Scientist: The target is a bacterial TfoX C-terminal domain-containing protein, possibly just one domain of it: MPIDTRPVGQLKNIGPTVARRLMEIGVITRQDLEAVGPAAAYRHISANHPGKHLPVCYYLYSLEGALRDQHWNEIPEEVKRTLQEQVV

The starting binder is this nanobody: DVQLVESGGGLVQPGGSLRLSCAASGFTISTYTTSWFRQAPGKEREFIGAIHWSNGKAYYADSEKGRFTISRDNSKNTLYLQMNSLRPEDTAVYYCAAIRFDGRGPGRLLVYWGQGTLVTVSS

This is the structural model for those sequences.
Amino acid sequence: MPIDTRPVGQLKNIGPTVARRLMEIGVITRQDLEAVGPAAAYRHISANHPGKHLPVCYYLYSLEGALRDQHWNEIPEEVKRTLQEQVV
Amino acid sequence: DVQLVESGGGLVQPGGSLRLSCAASGFTISTYTTSWFRQAPGKEREFIGAIHWSNGKAYYADSEKGRFTISRDNSKNTLYLQMNSLRPEDTAVYYCAAIRFDGRGPGRLLVYWGQGTLVTVSS
């Protein structure tokens, strides 16, 4: 597979707010998101915005779906469980 | 002894131009994604754009209107922000940052920040 350098804001599930928060932590492209992983990306975003309620499941599923080119509500239950365990 | 030092800030009239520099020492700037941020009084820090470590390409915030250009001179180990058609709402402290994932596992983030340089746009 060629390296996917699409900006994160062009990925499925990723709107302007999430894209901005990703770029703030240095996750600029899909390649960056793949290397970091959804759980770690969420942790860094959360650390950057103390006191804000950032829905963990929404972030995890949106970011995983972005890597899979899949709508966030279509993530397999096994994958959802694995993602949730990575942030505990 | 890693350091980022911004310079070039100051007072400029609306419609003017200003070029900011961010000089890196203690590390090679081209191995990091290097970014510009700004923070206006009473507002959250705002991402402007970044040059990606892998390809040297500039990526800008969706709200950026094309008045700002980020560039990097690897021989001088320096990141630049060219600001044109400046407006009073561009008044802020401008920061540079260098960001890299540590490589020892997913999610380990290494971030260096400069101290910032003030840009005031006022007649």
């Amino acid at each position: 597979m060629p390296i996917d350098t699409r900006p994160v804001g062009q990925l499925k599930n990723i709107g302007p707010t999430v894209a901005r928060r990703l770029m703030e932590i240095g996750v600029i492209t899909r390649q960056d998101l793949e290397a970091v992983g959804p759980a770690a990306a969420y942790r860094h975003i959360s650390a950057n915005h103390p006191g804000k309620h950032l829905p963990v499941c929404y972030y995890l599923y949106s970011l995983e779906g972005a890597l899979r080119d899949q709508h966030w509500n279509e993530i397999p239950e096994e994958v959802k469980r694995t993602l949730q365990e990575q942030v505990v | 002894d890693v350091q980022l030092v911004e310079s070039g800030g100051g007072l400029v009239q609306p419609g003017g131009s200003l070029r900011l520099s961010c000089a890196a020492s203690g590390f090679t700037i081209s191995t990091y994604t290097t970014s510009w941020f700004r923070q206006a009084p009473g507002k959250e820090r705002e991402f402007i754009g970044a040059i990606h470590w892998s390809n040297g390409k500039a990526y800008y915030a969706d709200s950026e209107k094309g008045r700002f250009t980020i560039s990097r001179d690897n021989s001088k180990n320096t990141l630049y922000l060219q600001m044109n058609s400046l407006r009073p709402e561009d008044t802020a402290v401008y920061y540079c940052a260098a960001i890299r994932f540590d490589g020892r596992g997913p999610g380990r983030l290494l971030v260096y920040w400069g101290q910032g340089t003030l840009v005031t746009v006022s007649s």

Where do they meet?

Colleague: The structures and changes in binding are all predicted, not measured. Numbering is sequential along each chain, with no antibody scheme.

The site centres on the target's loop from Gly26 to Thr29 and its flanking helices. The binder's Thr33 in CDR1 and His52 and Tyr59 in CDR2 gather around target Ile28, and His52 also hydrogen-bonds to target Asp32. From CDR3, Ile99 and Phe101 cover target Ile25, Gly26, Val27 and Val36, while Gly107 and Leu109 meet target His44. Framework residues Phe37, Phe47 and Glu44 contact target Glu24, Met23 and Lys52, respectively.

Scientist: Does mutating the binder's His52 to Phe and Arg108 to Ser damage binding?

Colleague: It does; predicted binding suffers badly. No reliable placement emerges, so there are no new contacts to read. Phe cannot make histidine's hydrogen bond to target Asp32, a plausible cause given that Arg108 has no lasting contact.

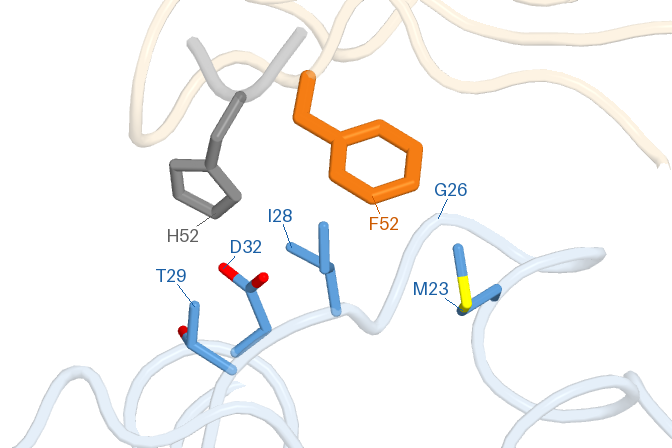
His52 to Phe near target Ile28 and Asp32, with the old side chain gray, the new one orange and target residues blue. In every panel, a dashed line is a polar contact in that particular model; the text goes by what most predictions agree on, which may be fewer bonds.

Scientist: Do His52 to Leu, Ile99 to Leu, Gly107 to Ser and Arg108 to Ala push affinity up or down?

Colleague: Far down, by prediction, and the binder's position is uncertain. Leu52 also lacks a polar group for target Asp32, but any of the four mutations could contribute.

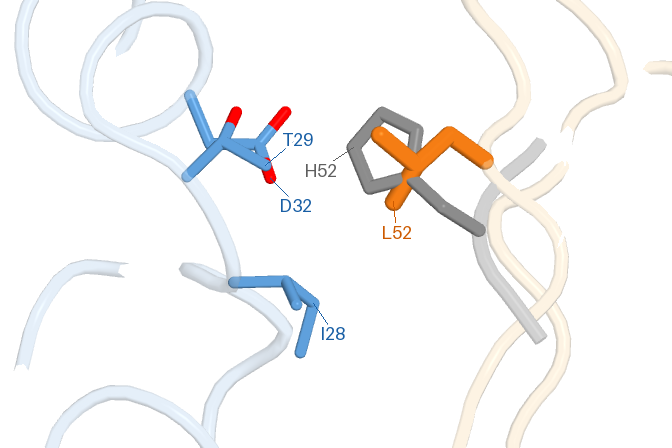
His52 to Leu, with target Ile28, Thr29 and Asp32.

Scientist: What would you anticipate from Ser54 to Asp, Lys57 to Arg, Pro106 to Ser and Val111 to Ala?

Colleague: An improvement in predicted binding, so all four enter the working design. Ser54 only grazes target Gln31, whereas Asp54 hydrogen-bonds to it, and the binder's neighbouring Trp53 gains a hydrogen bond to target Asp32. Arg57 now brushes target Thr5, Ser106 stays peripheral and Ala111 makes no lasting contact. The added polar pairing in CDR2 may explain the gain, though no mutation is isolated.

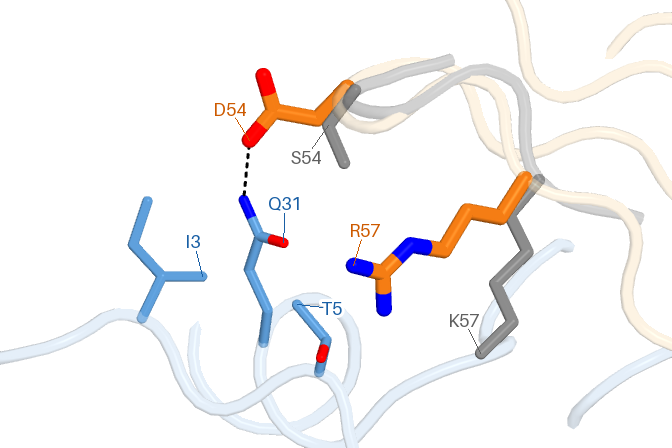
Ser54 to Asp and Lys57 to Arg, with target Ile3, Thr5 and Gln31.

Scientist: Is Tyr59 to Asn with Arg108 to Gln an upgrade?

Colleague: No, a predicted downgrade. Tyr59 lies against target Pro7, Ile28 and Thr29 and hydrogen-bonds to the backbone of Thr5. The shorter Asn keeps only Ile28. Binder position 108 skims target His44 either way, so losing the tyrosine is the likelier cause.

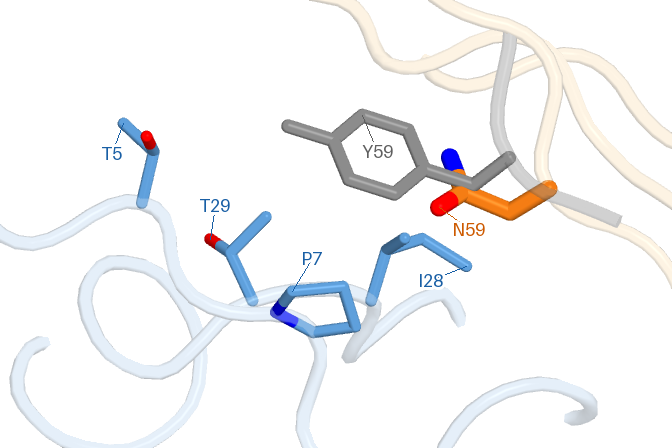
Tyr59 to Asn, with target Thr5, Pro7, Ile28 and Thr29.

Scientist: Assess whether Trp53 to Tyr with Tyr59 to Phe damages binding.

Colleague: It does; modelled binding falls sharply. Tyr53 loses tryptophan's hydrogen bond to target Asp32 and makes only glancing contact. Phe59 still rests against target Pro7 and Ile28, but gives up Thr29 and the bond to Thr5. Keeping both positions aromatic is apparently not enough.

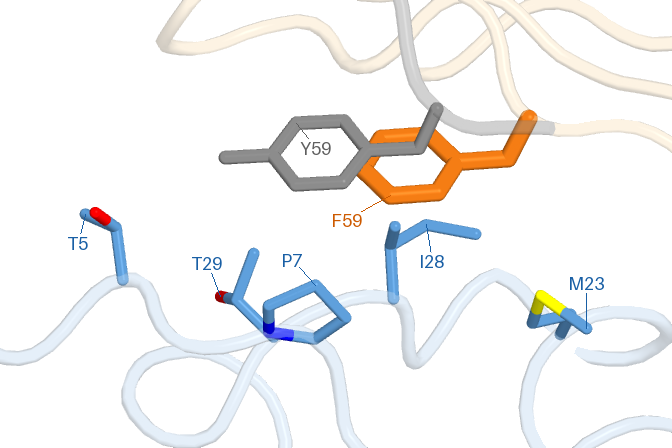
Tyr59 to Phe, with target Thr5, Pro7, Met23, Ile28 and Thr29.

Scientist: I'd welcome your opinion on Tyr59 to Phe alone. Up or down?

Colleague: Down in predicted affinity, though less steeply. The ring keeps its contacts with target Pro7, Ile28 and Thr29, which points to the missing hydroxyl and its bond to the Thr5 backbone. The comparison also suggests that Tyr53 adds harm in the previous variant.

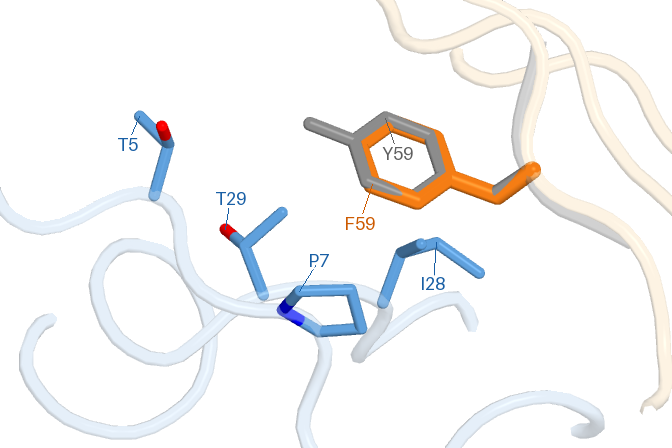
Tyr59 to Phe, with target Thr5, Pro7, Ile28 and Thr29.

Scientist: If you tried Asp54 to Ser and Phe101 to Tyr, what would you expect?

Colleague: A decline in computed binding. Ser54 gives up the hydrogen bond to target Gln31. Tyr101 gains one to target Asp32, but shifts from Gly26 and Val27 toward Ala35, keeping Val36. Either mutation could be responsible, and a new hydrogen bond does not guarantee a net gain.

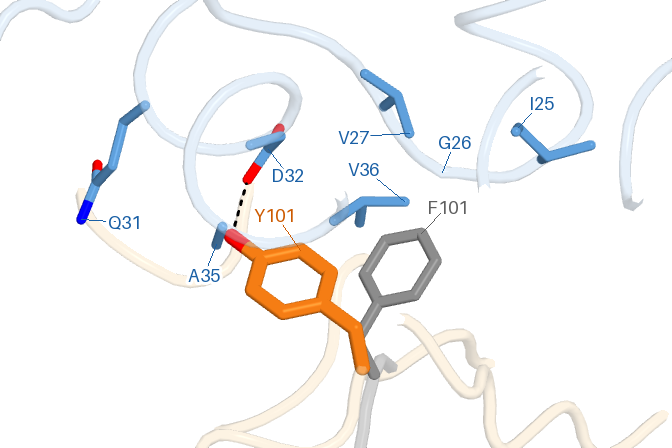
Phe101 to Tyr, with target Gly26, Val27, Asp32, Ala35 and Val36.

Scientist: Is Thr33 to Phe with His52 to Arg an upgrade?

Colleague: No, a large predicted downgrade. Arg52 forms a salt bridge with target Asp32 but leaves Ile28, while Phe33 keeps target Ile28 and adds Gly26. The binder's Trp53, Asp54 and Tyr59 all lose their hydrogen bonds. The bulkier pair probably displaces CDR2, costing more than the salt bridge returns.

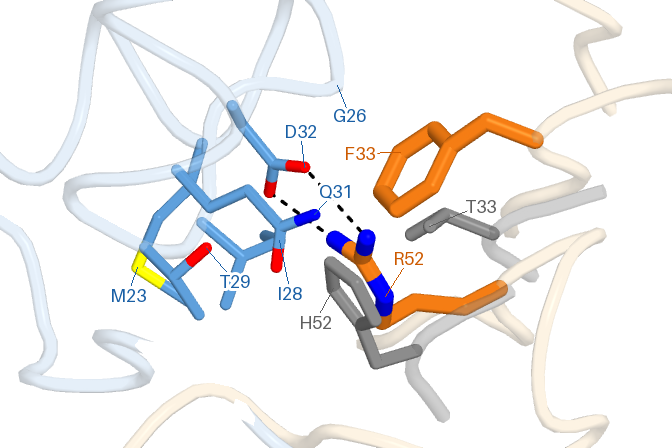
His52 to Arg and Thr33 to Phe, with target Gly26, Ile28 and Asp32.

Scientist: Do Trp53 to Phe and Phe101 to Ile damage binding?

Colleague: They don't; predicted binding is about the same, and the working design stays as it is. Phe53 loses the hydrogen bond to target Asp32. Ile101 trades target Gly26 and Val27 for Asp32 and Ala35, retaining Val36. Unless the mutations offset each other, neither Trp53's bond nor a ring at 101 is essential. The contacts don't explain why Phe53 seems better tolerated than Tyr53.

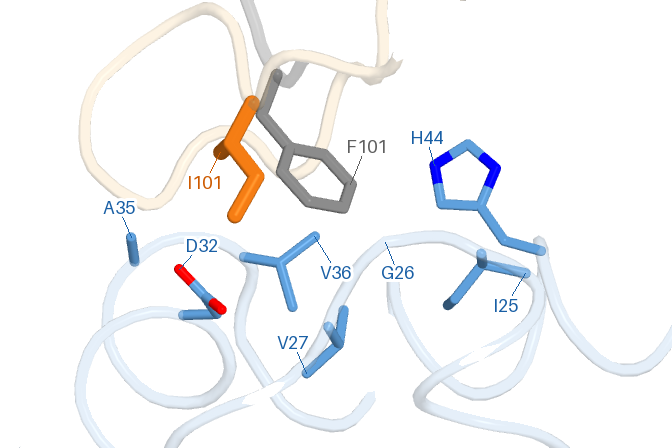
Phe101 to Ile, with target Gly26, Val27, Asp32, Ala35 and Val36.

Scientist: Which way does His52 to Asn push affinity?

Colleague: Steeply down, in the prediction. Asn still hydrogen-bonds to target Asp32, but no longer lies against Ile28. This single mutation suggests that histidine does two jobs, offering a polar nitrogen to the carboxylate and a flat ring to the hydrophobic side chain.

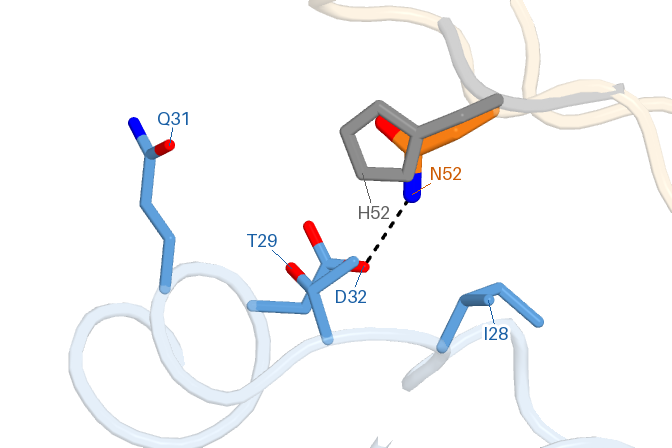
His52 to Asn, with target Ile28, Thr29, Gln31 and Asp32.

Scientist: What outcome would you anticipate for Gly103 to Pro and Gly105 to Asn?

Colleague: Better predicted binding, and both join the working design. Neither new residue holds a contact with the target, and Gly105's faint touch on target Ala35 disappears, so contacts don't explain it. Replacing flexible glycines might steady CDR3 in its bound shape, but that is conjecture.

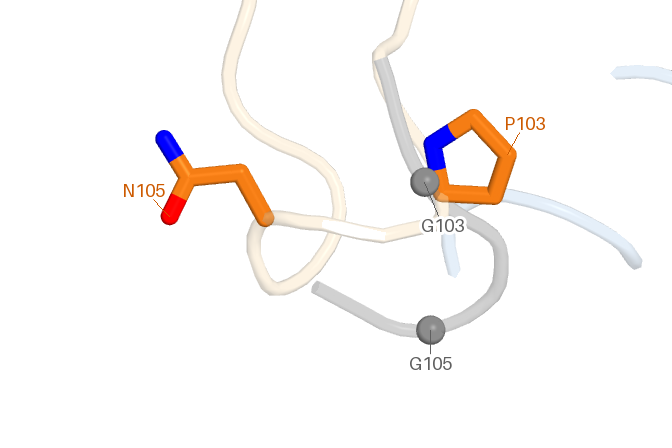
Gly103 to Pro and Gly105 to Asn, with the old binder laid onto the new pose and no target residue near enough to draw.

Scientist: Is the combination of Ala50 to Tyr, His52 to Tyr, Phe101 to Arg and Arg108 to Trp an upgrade?

Colleague: No, a severe predicted downgrade, with no dependable bound arrangement. Two tyrosines may crowd target Ile28, and Arg101 brings a charge to where Phe covers target Ile25, Val27 and Val36. Their effects can't be separated from each other or from that of Trp108.

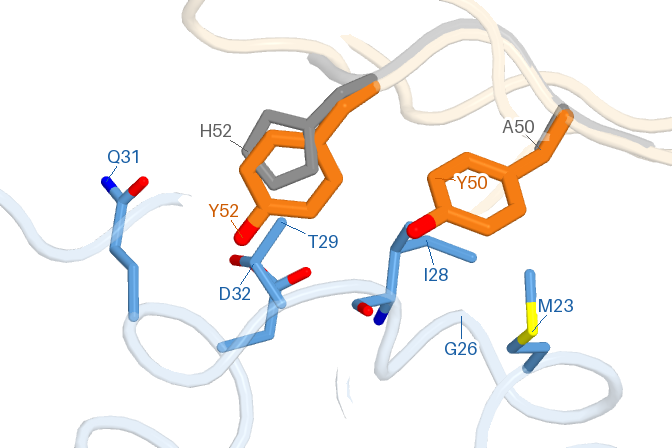
His52 to Tyr and Ala50 to Tyr, laid onto the earlier design's pose, with target Met23, Ile28 and Asp32.

Scientist: Assess whether Trp53 to Asn with Ile99 to Arg harms binding.

Colleague: It does; computed binding is far worse. Asn53 falls out of contact, and Arg99 keeps target Ile25 but loses Gly26. The binder's Arg57 and Tyr59 both lose hydrogen bonds to target Thr5, and its Phe101 leaves target Ile25. A long, charged residue may fit this nonpolar patch poorly, though shrinking position 53 could matter too.

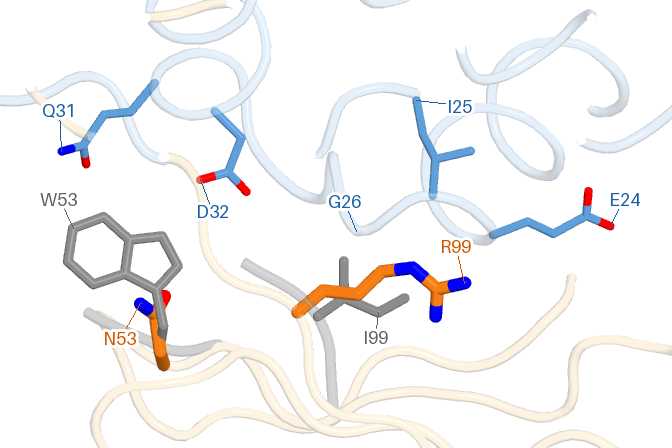
Ile99 to Arg and Trp53 to Asn, with target Ile25, Gly26, Gln31 and Asp32.

Scientist: In your opinion, does Leu109 to Arg move affinity up or down?

Colleague: Up, by prediction, so the working design takes it. Leu only brushes target Ile25 and His44. Arg settles against both and hydrogen-bonds to the Ile25 backbone. Its long chain seems to supply packing while its tip donates to a carbonyl, outweighing the loss of binder Gly107's backbone bond to target His44.

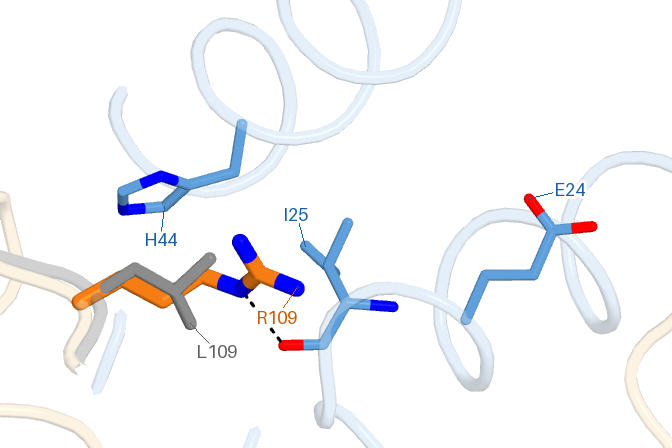
Leu109 to Arg, with target Glu24, Ile25 and His44.

Scientist: What would you expect from His52 to Leu, Asp54 to Phe, Tyr59 to Lys and Phe101 to Val?

Colleague: A large decline in predicted binding, without a trustworthy model of the complex. The variant replaces side chains that hydrogen-bond to target Asp32, Gln31 and Thr5, and shrinks the one covering Val27 and Val36. The losses probably accumulate.

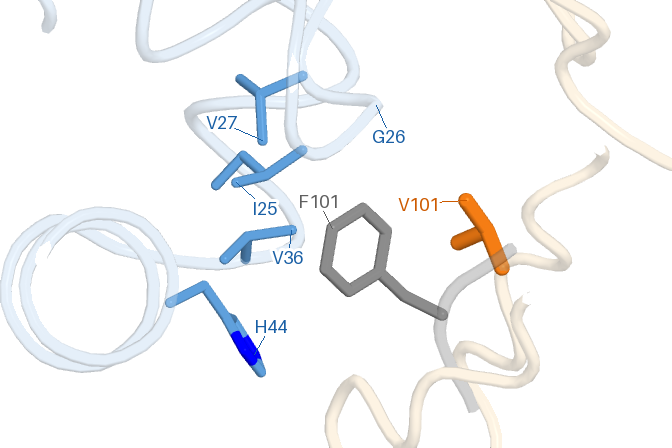
Phe101 to Val, laid onto the earlier design's pose, with target Ile25, Gly26, Val27, Val36 and His44.

Scientist: Would Tyr59 to Thr, Phe101 to Ile, Ser106 to Arg and Arg109 to Phe be an upgrade?

Colleague: No, a major downgrade in the model. Thr59 makes only light contact, and Ile101 retreats to target Ala35 and Val36. In the working design, Ser106 hydrogen-bonds to the target's Val36 backbone and, through its own backbone, to His44; Arg106 merely leans on target Ala35. Phe109 packs broadly but lacks the bond to target Ile25. Since Ile101 is tolerated in an earlier variant, the other losses may matter more.

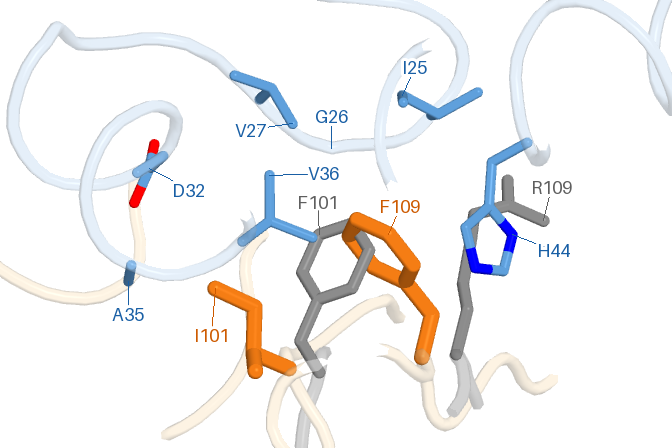
Phe101 to Ile and Arg109 to Phe, with target Ile25, Val27, Ala35, Val36 and His44.

Scientist: Do Thr33 to Ile, Asn55 to His, Phe101 to Asn and Gly107 to Gln damage binding?

Colleague: They do; predicted binding suffers greatly. Ile33 keeps target Ile28, and binder positions 55 and 107 stay marginal, but Asn101 hardly reaches the patch that Phe covers. Binder His52 also leaves target Ile28, although binder Phe47 and Ala50 move against it, and Trp53 and Ser106 each lose a hydrogen bond. A small polar residue facing a hydrophobic surface makes Asn101 a plausible but unproven cause.

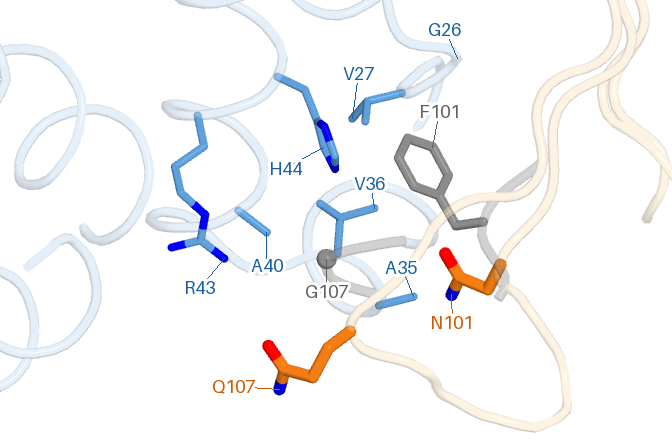
Phe101 to Asn and Gly107 to Gln, with target Val27, Ala35, Val36, Arg43 and His44.

Scientist: Which design comes out best overall?

Colleague: The one carrying Ser54 to Asp, Lys57 to Arg, Gly103 to Pro, Gly105 to Asn, Pro106 to Ser, Leu109 to Arg and Val111 to Ala. It is predicted to bind far better than the start, with a confidently modelled interface: DVQLVESGGGLVQPGGSLRLSCAASGFTISTYTTSWFRQAPGKEREFIGAIHWDNGRAYYADSEKGRFTISRDNSKNTLYLQMNSLRPEDTAVYYCAAIRFDPRNSGRRLAYWGQGTLVTVSS

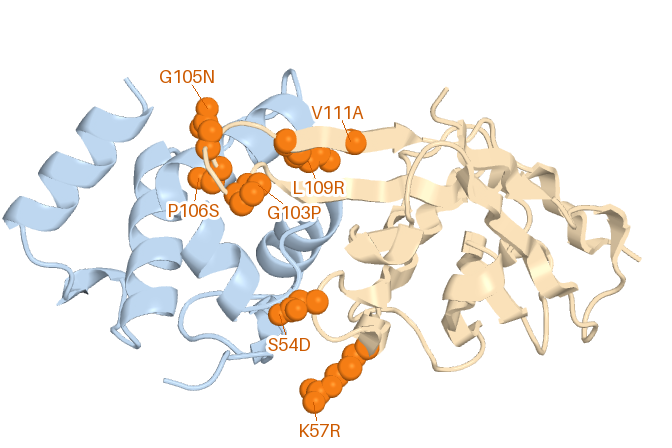
The whole final complex, with the target pale blue, the binder pale orange and side chains that differ from the start as orange spheres.

Scientist: So what does this target want from a binder?

Colleague: The predictions favor close packing over target Ile25 to Ile28 and Val36, surrounded by hydrogen bonds, several of them to the target's backbone. The clearest preferences in the binder are His52, which serves both target Ile28 and Asp32; Tyr59, with its ring on target Pro7 and Ile28 and its hydroxyl at Thr5; and Arg109, which reaches the target's Ile25 backbone.

Less certainly, because the mutations come in groups, they favor hydrophobic residues at binder positions 99 and 101, Trp or perhaps Phe at 53, Asp54 facing target Gln31, Ser106 beside target Val36, and Pro103 with Asn105 in CDR3. The framework contacts persist but go untested.

They argue against replacing His52, trimming Tyr59, crowding target Ile28, or putting polar or charged side chains at binder positions 99 and 101. A new hydrogen bond or salt bridge looks most useful when the packing around it survives.